# Fitting a helical minibinder to a pseudouridine synthase

The starting design was a 94-residue helical minibinder set against an RluA family pseudouridine synthase from Candidatus Saccharibacteria, or possibly one domain of it. Nothing here was measured: the structures are models, and every verdict on binding is a prediction drawn from them.

Target sequence: MIGARTPEAFELLKKQFSQHLAKKTYIAIVDGTPSLSTAKIDVPIGRNPAAPSTFRPDPKGKPAQTVYQTLASNGILSAIKLCPQTGRTHQLRVHMKHLGVPIHGDRVYSKAADRLYLHAYKLEITTQPGKRQTFTAPLPSEFTDLFPELNNESNL

Starting design: MKKKMSNAQFVIFEMLYDEFVDETGEEIDPEKILDYLYDKYEVINKEMVKNGLKFGKIEDQEEFMKTVSDPEKYAKIKEIVFAIIEEYLEEEAQ

Structure prediction before any mutation:
Amino acid sequence: MIGARTPEAFELLKKQFSQHLAKKTYIAIVDGTPSLSTAKIDVPIGRNPAAPSTFRPDPKGKPAQTVYQTLASNGILSAIKLCPQTGRTHQLRVHMKHLGVPIHGDRVYSKAADRLYLHAYKLEITTQPGKRQTFTAPLPSEFTDLFPELNNESNL
Amino acid sequence: MKKKMSNAQFVIFEMLYDEFVDETGEEIDPEKILDYLYDKYEVINKEMVKNGLKFGKIEDQEEFMKTVSDPEKYAKIKEIVFAIIEEYLEEEAQ
Repeated sequence: MIGARTPEAFELLKKQFSQHLAKKTYIAIVDGTPSLSTAKIDVPIGRNPAAPSTFRPDPKGKPAQTVYQTLASNGILSAIKLCPQTGRTHQLRVHMKHLGVPIHGDRVYSKAADRLYLHAYKLEITTQPGKRQTFTAPLPSEFTDLFPELNNESNL
Repeated sequence: MKKKMSNAQFVIFEMLYDEFVDETGEEIDPEKILDYLYDKYEVINKEMVKNGLKFGKIEDQEEFMKTVSDPEKYAKIKEIVFAIIEEYLEEEAQ
């Protein structure tokens, strides 16, 4: 018997991603401290015509929304919880630069470092009818080394 | 003898695909790349075994998530999945 190429459960999961029904949480470290500790960034994004591999805020661009919460700050860097409500290319990187607190190590929108300090931390999705599950990927040590507060998973 | 990707594996690979797009800005059709990763499941598993990673039987999502919970093992899973996404991009460029 030839097994199904894509079972119905797999197709349902794929559809939730394309319809933006999965709830995604990122943890980032940014340069500086946002002026508001929590806010919603509602700024459309479009391709930068002067540098076509990059993106920028653009009133004629695609709608883009990010909710953020400052988790910790040391006066130079801040740890930020990022919850994108849309999925535009480079959305989190562009939105944080727009606030004046670019993601630490962003070689395109800021200054390169040992890595881009943006981590896909948590994803909540319906895995079968009536069952919502949360999947968590561990923070790399370079995040928790900078902000030991991040070891307390109840805040994330 | 094909094995199915578990829900946990699929979700983790989606999270890694998101990081790839965030880091590179590549414009990849999410349904096409997820189909590609699904079709490459056995290749990904073989590369994980070569790197000393186990994620149990396909039905044992708990074992896979225990492996994922180790940051160093997760970083290796990330390297493997990123390499497969880069192969997809090379094939699409041809």

The binder's first helix lay across a largely nonpolar target surface that included Leu13, Phe17, Leu123 and Phe135, with its acidic residues reaching the target's Lys24 and His119. The second helix met the target helix bearing Phe10, Lys14 and Ser18, while the fourth rested near the target's Pro138. Every swap was made in the binder, starting from the best version so far, the working design.

## Design 1: V11L

Val11, on the first helix, packed against the target's Leu123 and Phe135. Leucine here was predicted to be strongly deleterious. No reliable complex emerged, perhaps because the longer side chain did not fit the space.

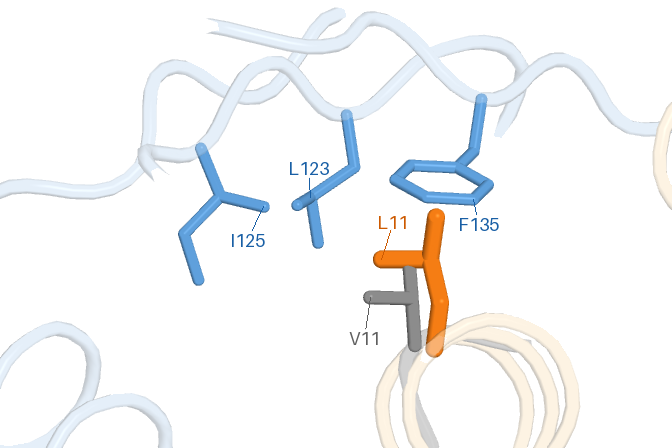
V11L laid onto the earlier pose by the target's Leu123, Ile125 and Phe135, with the old side chain gray, the new one orange and target residues blue. Only one of the repeated predictions is pictured each time, with dashes for its possible hydrogen bonds; some don't hold up in repeat predictions, and the text doesn't count them.

## Design 2: V11P

Proline replaced the same valine between the target's Leu123 and Phe135, and was predicted to impair binding. It kept Phe135 but lost Leu123, although the binder's Glu14 and Met15 picked up nearby contacts. Proline also lacks a backbone NH and may have strained the helix.

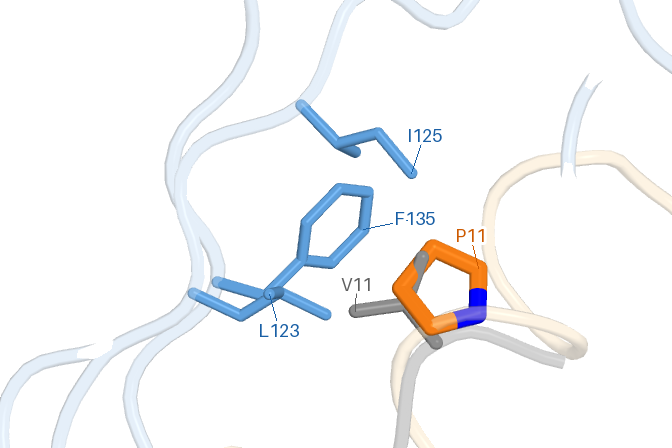
V11P with the target's Leu123, Ile125 and Phe135.

## Design 3: F10V

The binder's Phe10, on the first helix, lay against the target's Phe10, Leu13 and Phe17. Valine was predicted to improve binding greatly, and F10V entered the working design. Val10 gave up Phe17 but held the other contacts, and the binder's Leu34 now reached the target's Phe10. Removing the ring probably let the helices settle more closely.

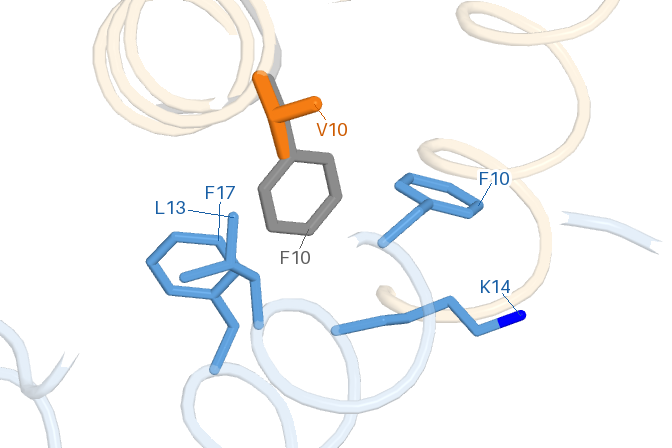
F10V with the target's Phe10, Leu13, Lys14 and Phe17.

## Design 4: E14Q, E31V, K78P

Glu14 touched the target's Phe17 and formed a salt bridge with Lys24. Glu31, on the second helix, lay against the target's Lys14 and hydrogen-bonded to Ser18, while Lys78, on the fourth, sat near the like-charged target Arg115. The combination was predicted to be highly deleterious, and its placement was uncertain. Either lost carboxylate, or the helical proline, could have been responsible.

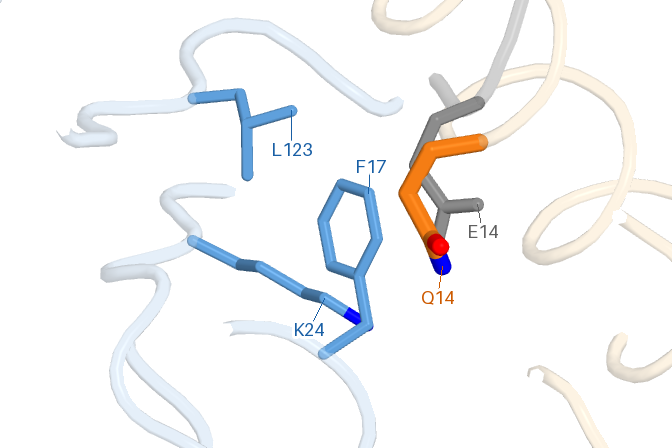
E14Q with the target's Phe17, Lys24 and Leu123.

## Design 5: E19T, D22F, S69V

On the first helix, Glu19 hydrogen-bonded to the target's His119 and the Ala120 backbone, and Asp22 to Tyr26 and, through its own backbone, Arg93. Ser69, on the third helix, grazed the target's Pro138. These swaps were predicted to impair binding severely. The binder shifted, with Phe22 packing around the target's Leu116 and Leu118 and Val69 finding Phe135. The short Thr19 lost its hydrogen bonds, which the new packing may not have repaid.

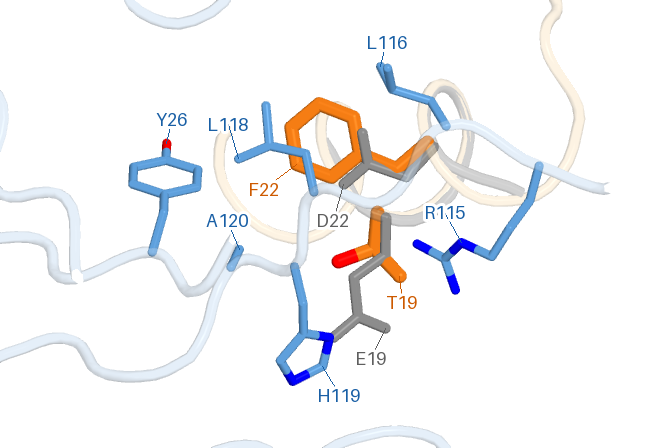
D22F and E19T, with the old binder laid onto the new pose, near the target's Tyr26, Leu118, His119 and Ala120.

## Design 6: E31Q

Here Glu31, against the target's Lys14 and Ser18, was changed alone. Its amide counterpart was predicted to be very deleterious, leaving no trustworthy docking. Since glutamine is nearly the same shape, the negative charge beside Lys14 probably mattered.

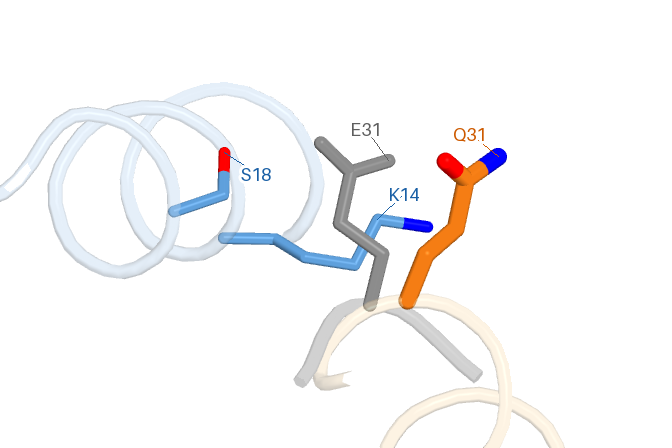
E31Q laid onto the earlier pose by the target's Lys14 and Ser18.

## Design 7: T24F

Thr24, late in the first helix, only brushed the target's His90. Phenylalanine was predicted to impair binding sharply. The ring scarcely reached the target's Arg93, and the binder's Glu27 lost its salt bridge to Arg47, suggesting that the bulk disturbed the adjoining loop.

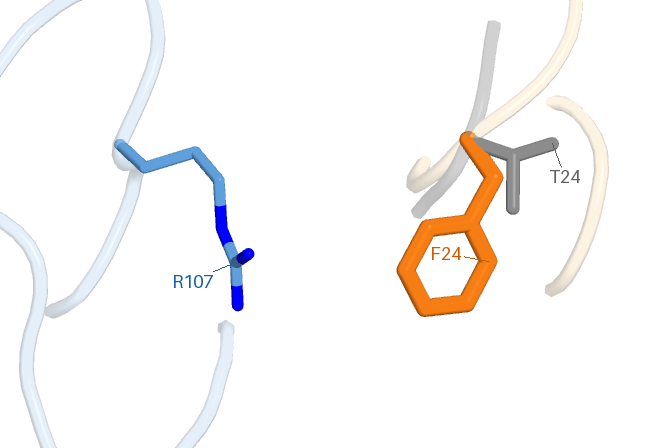
T24F with the target's Arg107.

## Design 8: N7V, K57G, E59N

Asn7, early in the first helix, touched the target's Leu13, whereas the loop residues Lys57 and Glu59 had no lasting target contact. The set was predicted to be beneficial, and all three swaps joined F10V in the working design. Val7 kept Leu13 and added Thr127 and Phe135, while the loop positions stayed clear. Extra nonpolar packing is a plausible cause, but N7V was never tried alone.

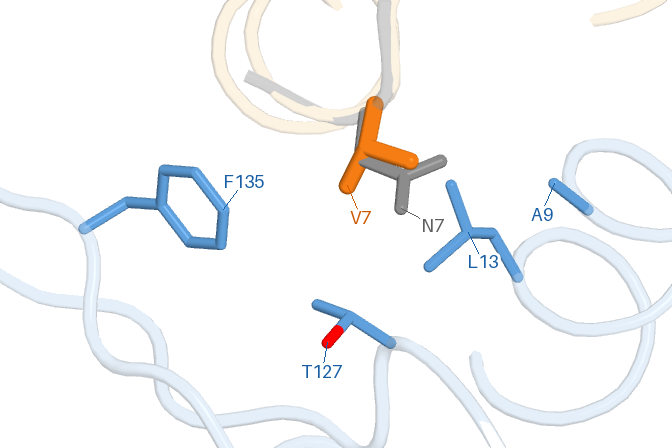
N7V with the target's Ala9, Leu13, Thr127 and Phe135.

## Design 9: A8V, E27I, Y38F

Ala8, on the first helix, rested on the target's Phe135. The loop residue Glu27 paired with the target's Arg47 and hydrogen-bonded to Thr89, and Tyr38, on the second helix, covered Pro7 and Phe10. A large impairment of binding was predicted, with no dependable pose. Isoleucine cannot supply Glu27's polar bonds, though the other swaps may have contributed.

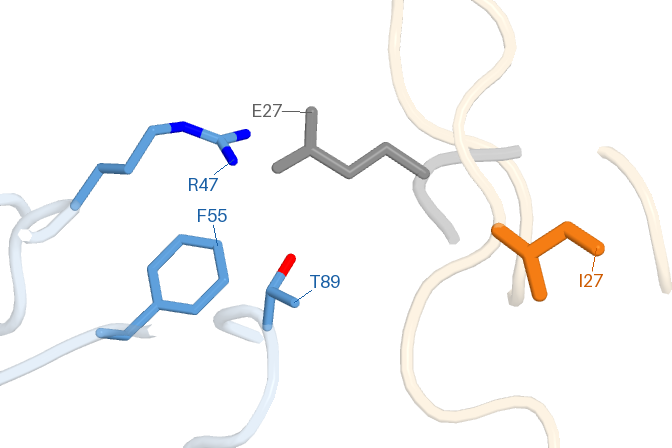
E27I laid onto the earlier pose by the target's Arg47, Phe55 and Thr89.

## Design 10: V10A, V11T, D35E

Val10 touched the target's Phe10 and Leu13, and Val11 its Leu123 and Phe135. Asp35, on the second helix, formed a salt bridge with the target's Lys14, close to the like-charged Glu11. Together the swaps were predicted to be strongly deleterious. Thr11 kept its partners and Glu35 the bridge, but Ala10 hardly reached the surface. The pose moved, and the binder's Met15 left the target strand from Tyr121 to Leu123. Alanine may have been too small, or threonine too polar.

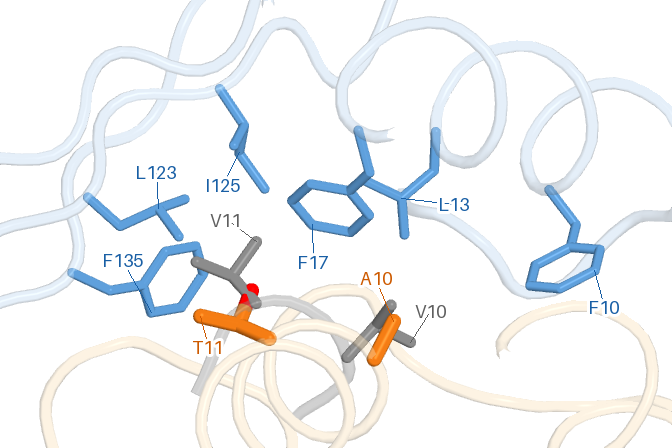
V11T and V10A with the target's Phe10, Leu13, Leu123 and Phe135.

## Design 11: M1E, D39I, S69F

Neither the terminal Met1 nor Asp39 on the second helix held a target contact, and Ser69 only skimmed the target's Pro138. This trio was predicted to impair binding heavily, and no convincing complex formed in the model. Those sparse contacts do not explain why.

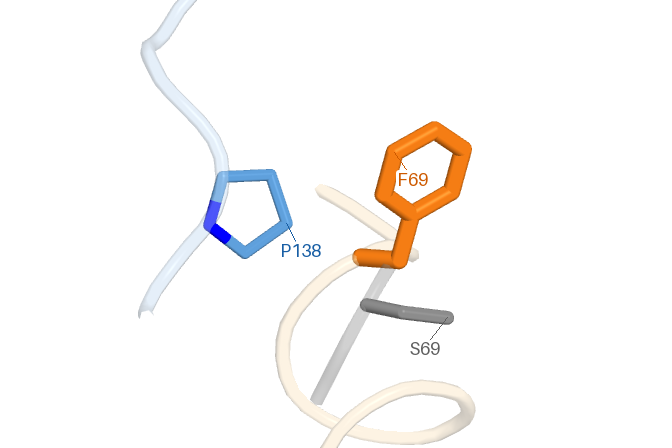
S69F with the target's Pro138.

## Design 12: E31D, L34F, Y38W

Along the second helix, Glu31 met the target's Lys14 and Ser18, Leu34 its Phe10, Lys14 and Phe17, and Tyr38 its Pro7 and Phe10. The result was predicted to be highly deleterious. Asp31 kept its charge and the Ser18 hydrogen bond, but Phe34 lost Phe17, Trp38 lost Pro7, and the binder's Asp22 parted from the target's Tyr26. Added bulk or the shorter acid may have spoiled the seating.

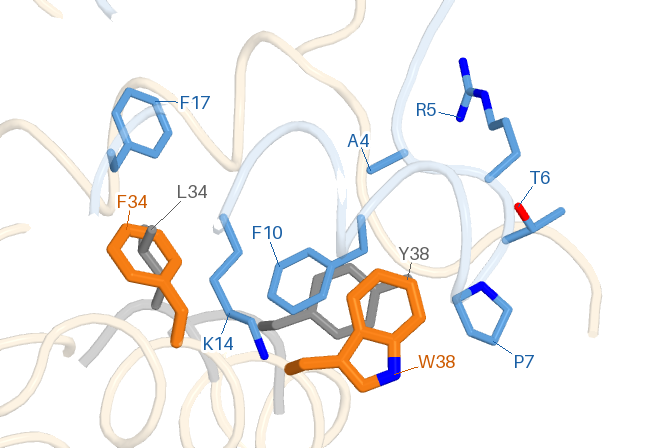
L34F and Y38W with the target's Pro7, Phe10, Lys14 and Phe17.

## Design 13: Y38W

Tyr38, over the target's Pro7 and Phe10, now became tryptophan by itself. The swap was predicted to be neutral and was not kept. Trp38 retained both contacts, so the site apparently accepted either ring. The loss in design 12 therefore probably involved E31D or L34F, perhaps in combination with the tryptophan.

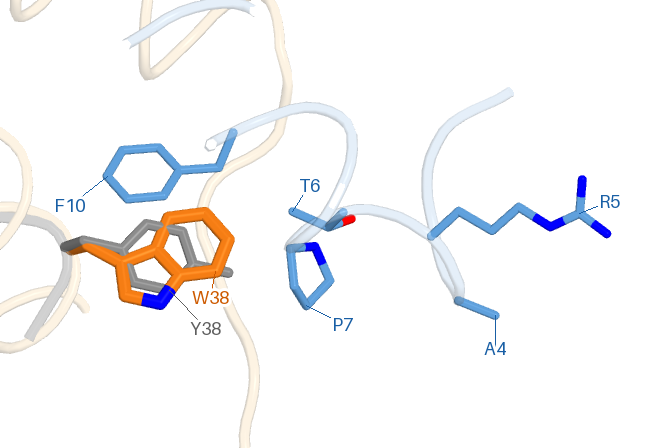
Y38W with the target's Ala4, Pro7 and Phe10.

## Design 14: A8M, E27A, Y38R

Ala8 sat on the target's Phe135, Glu27 held Arg47 and Thr89, and Tyr38 covered Pro7 and Phe10. Replacing them this way was predicted to impair binding greatly. Met8 stayed on Phe135, but Ala27 lost the polar bonds and Arg38 lost Pro7. The binder slid and its Met15 again left Tyr121 to Leu123, so the cost may have been spread across the interface.

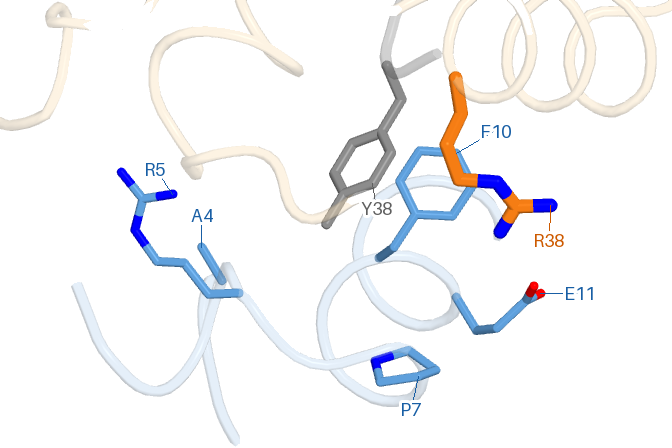
Y38R with the target's Pro7, Phe10 and Glu11.

## Design 15: D22Q

Asp22 packed against the target's Tyr26 and Leu118, hydrogen-bonding to Tyr26 and, by its backbone, to Arg93. Glutamine was predicted to be neutral, and the working design kept aspartate. The Tyr26 hydrogen bond disappeared, but the packing and backbone bond survived, and the binder's Glu23 reached the target's Leu116. The charge here seemed dispensable.

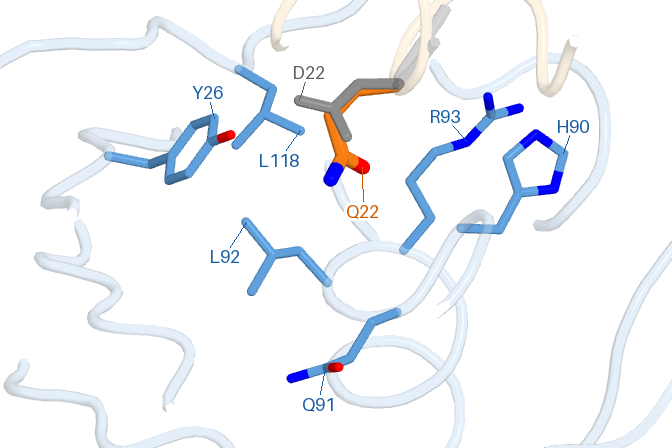
D22Q with the target's Tyr26, Arg93 and Leu118.

## Design 16: E14L, D18Q, D35S

Glu14 and Asp18, on the first helix, both formed salt bridges with the target's Lys24, as Asp35 did with Lys14. Neutralizing all three was predicted to be deleterious. In a shifted pose, Leu14 kept the target's Phe17, Gln18 hydrogen-bonded to Lys24 and Tyr26, and Ser35 to Lys14. Those bonds probably compensated only partly for the lost charge pairs.

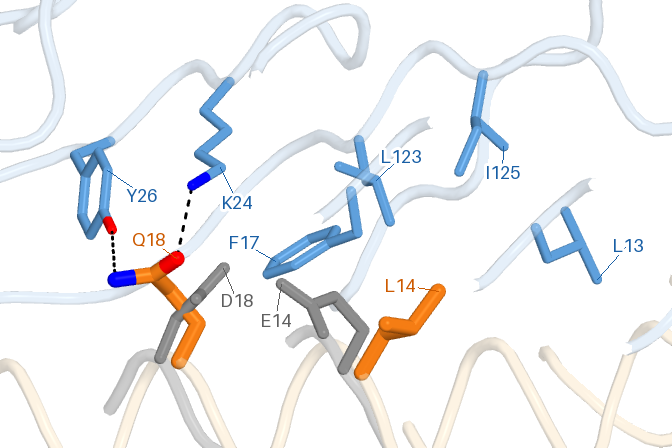
E14L and D18Q with the target's Phe17, Lys24 and Tyr26.

## Design 17: A8L, E19I, P71W

Ala8 touched the target's Phe135, Glu19 hydrogen-bonded to His119 and the Ala120 backbone, and Pro71, on the fourth helix, rested on Pro138. These swaps were predicted to impair binding severely. Leu8 kept Phe135 and Trp71 moved to the target's Pro140, but Ile19 made no hydrogen bonds, and the binder's Met15 lost Tyr121 to Leu123. Glu19 may have helped hold the helix against that strand, though no swap was isolated.

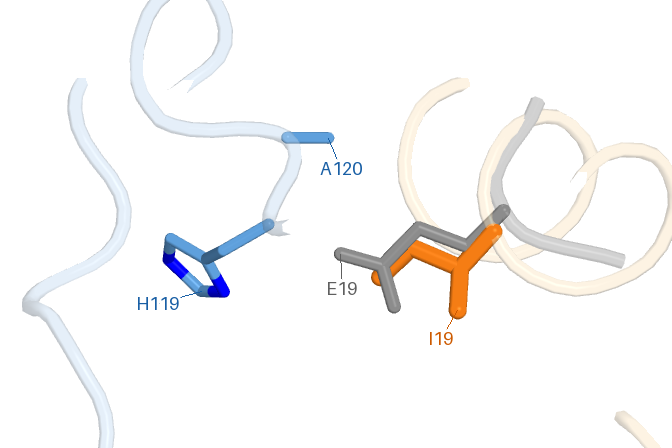
E19I with the target's His119 and Ala120.

## The final design

The best overall was design 8, carrying F10V, N7V, K57G and E59N. It was predicted to bind far better than the starting design, with a confidently modeled interface.

Final sequence: MKKKMSVAQVVIFEMLYDEFVDETGEEIDPEKILDYLYDKYEVINKEMVKNGLKFGGINDQEEFMKTVSDPEKYAKIKEIVFAIIEEYLEEEAQ

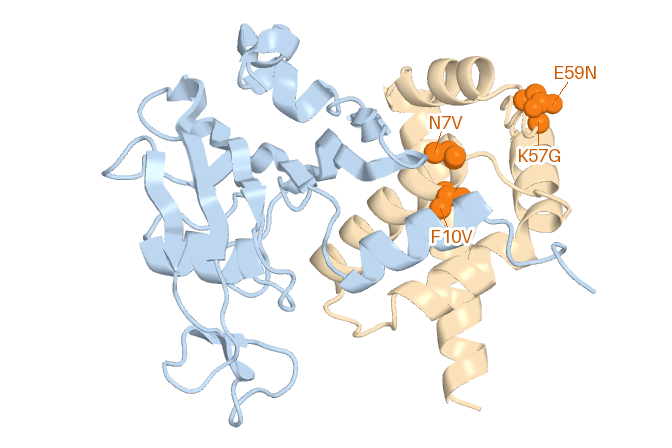
The whole final complex, with the target pale blue, the binder pale orange and side chains that differ from the start as orange spheres.

## What this target wants

The predictions favor compact nonpolar side chains along the binder's first helix, with valines at 7, 10 and 11 covering the target's Phe10, Leu13, Leu123 and Phe135. Position 10 has the clearest support, while Val7 arrived with other swaps. Met15 lay along the target strand from Ala120 to Leu123, and several poorer designs lost most of that contact. On the second helix, the models favor Leu34 and an aromatic ring at 38, either tyrosine or tryptophan.

Around this core, they favor binder acids facing the target's basic and polar groups: Glu31 and Asp35 by Lys14, Glu14 and Asp18 by Lys24, Glu27 by Arg47, and Glu19 by His119. Only Glu31 among these was tested alone, and position 22 accepted a neutral amide.

The predictions argue against phenylalanine at binder positions 10 and 24, leucine or proline at 11, and removing the charge at 31. Less certainly, since the evidence comes from combined swaps, they discourage enlarging Ala8, shrinking position 10 to alanine, or trading the other interface acids for uncharged side chains.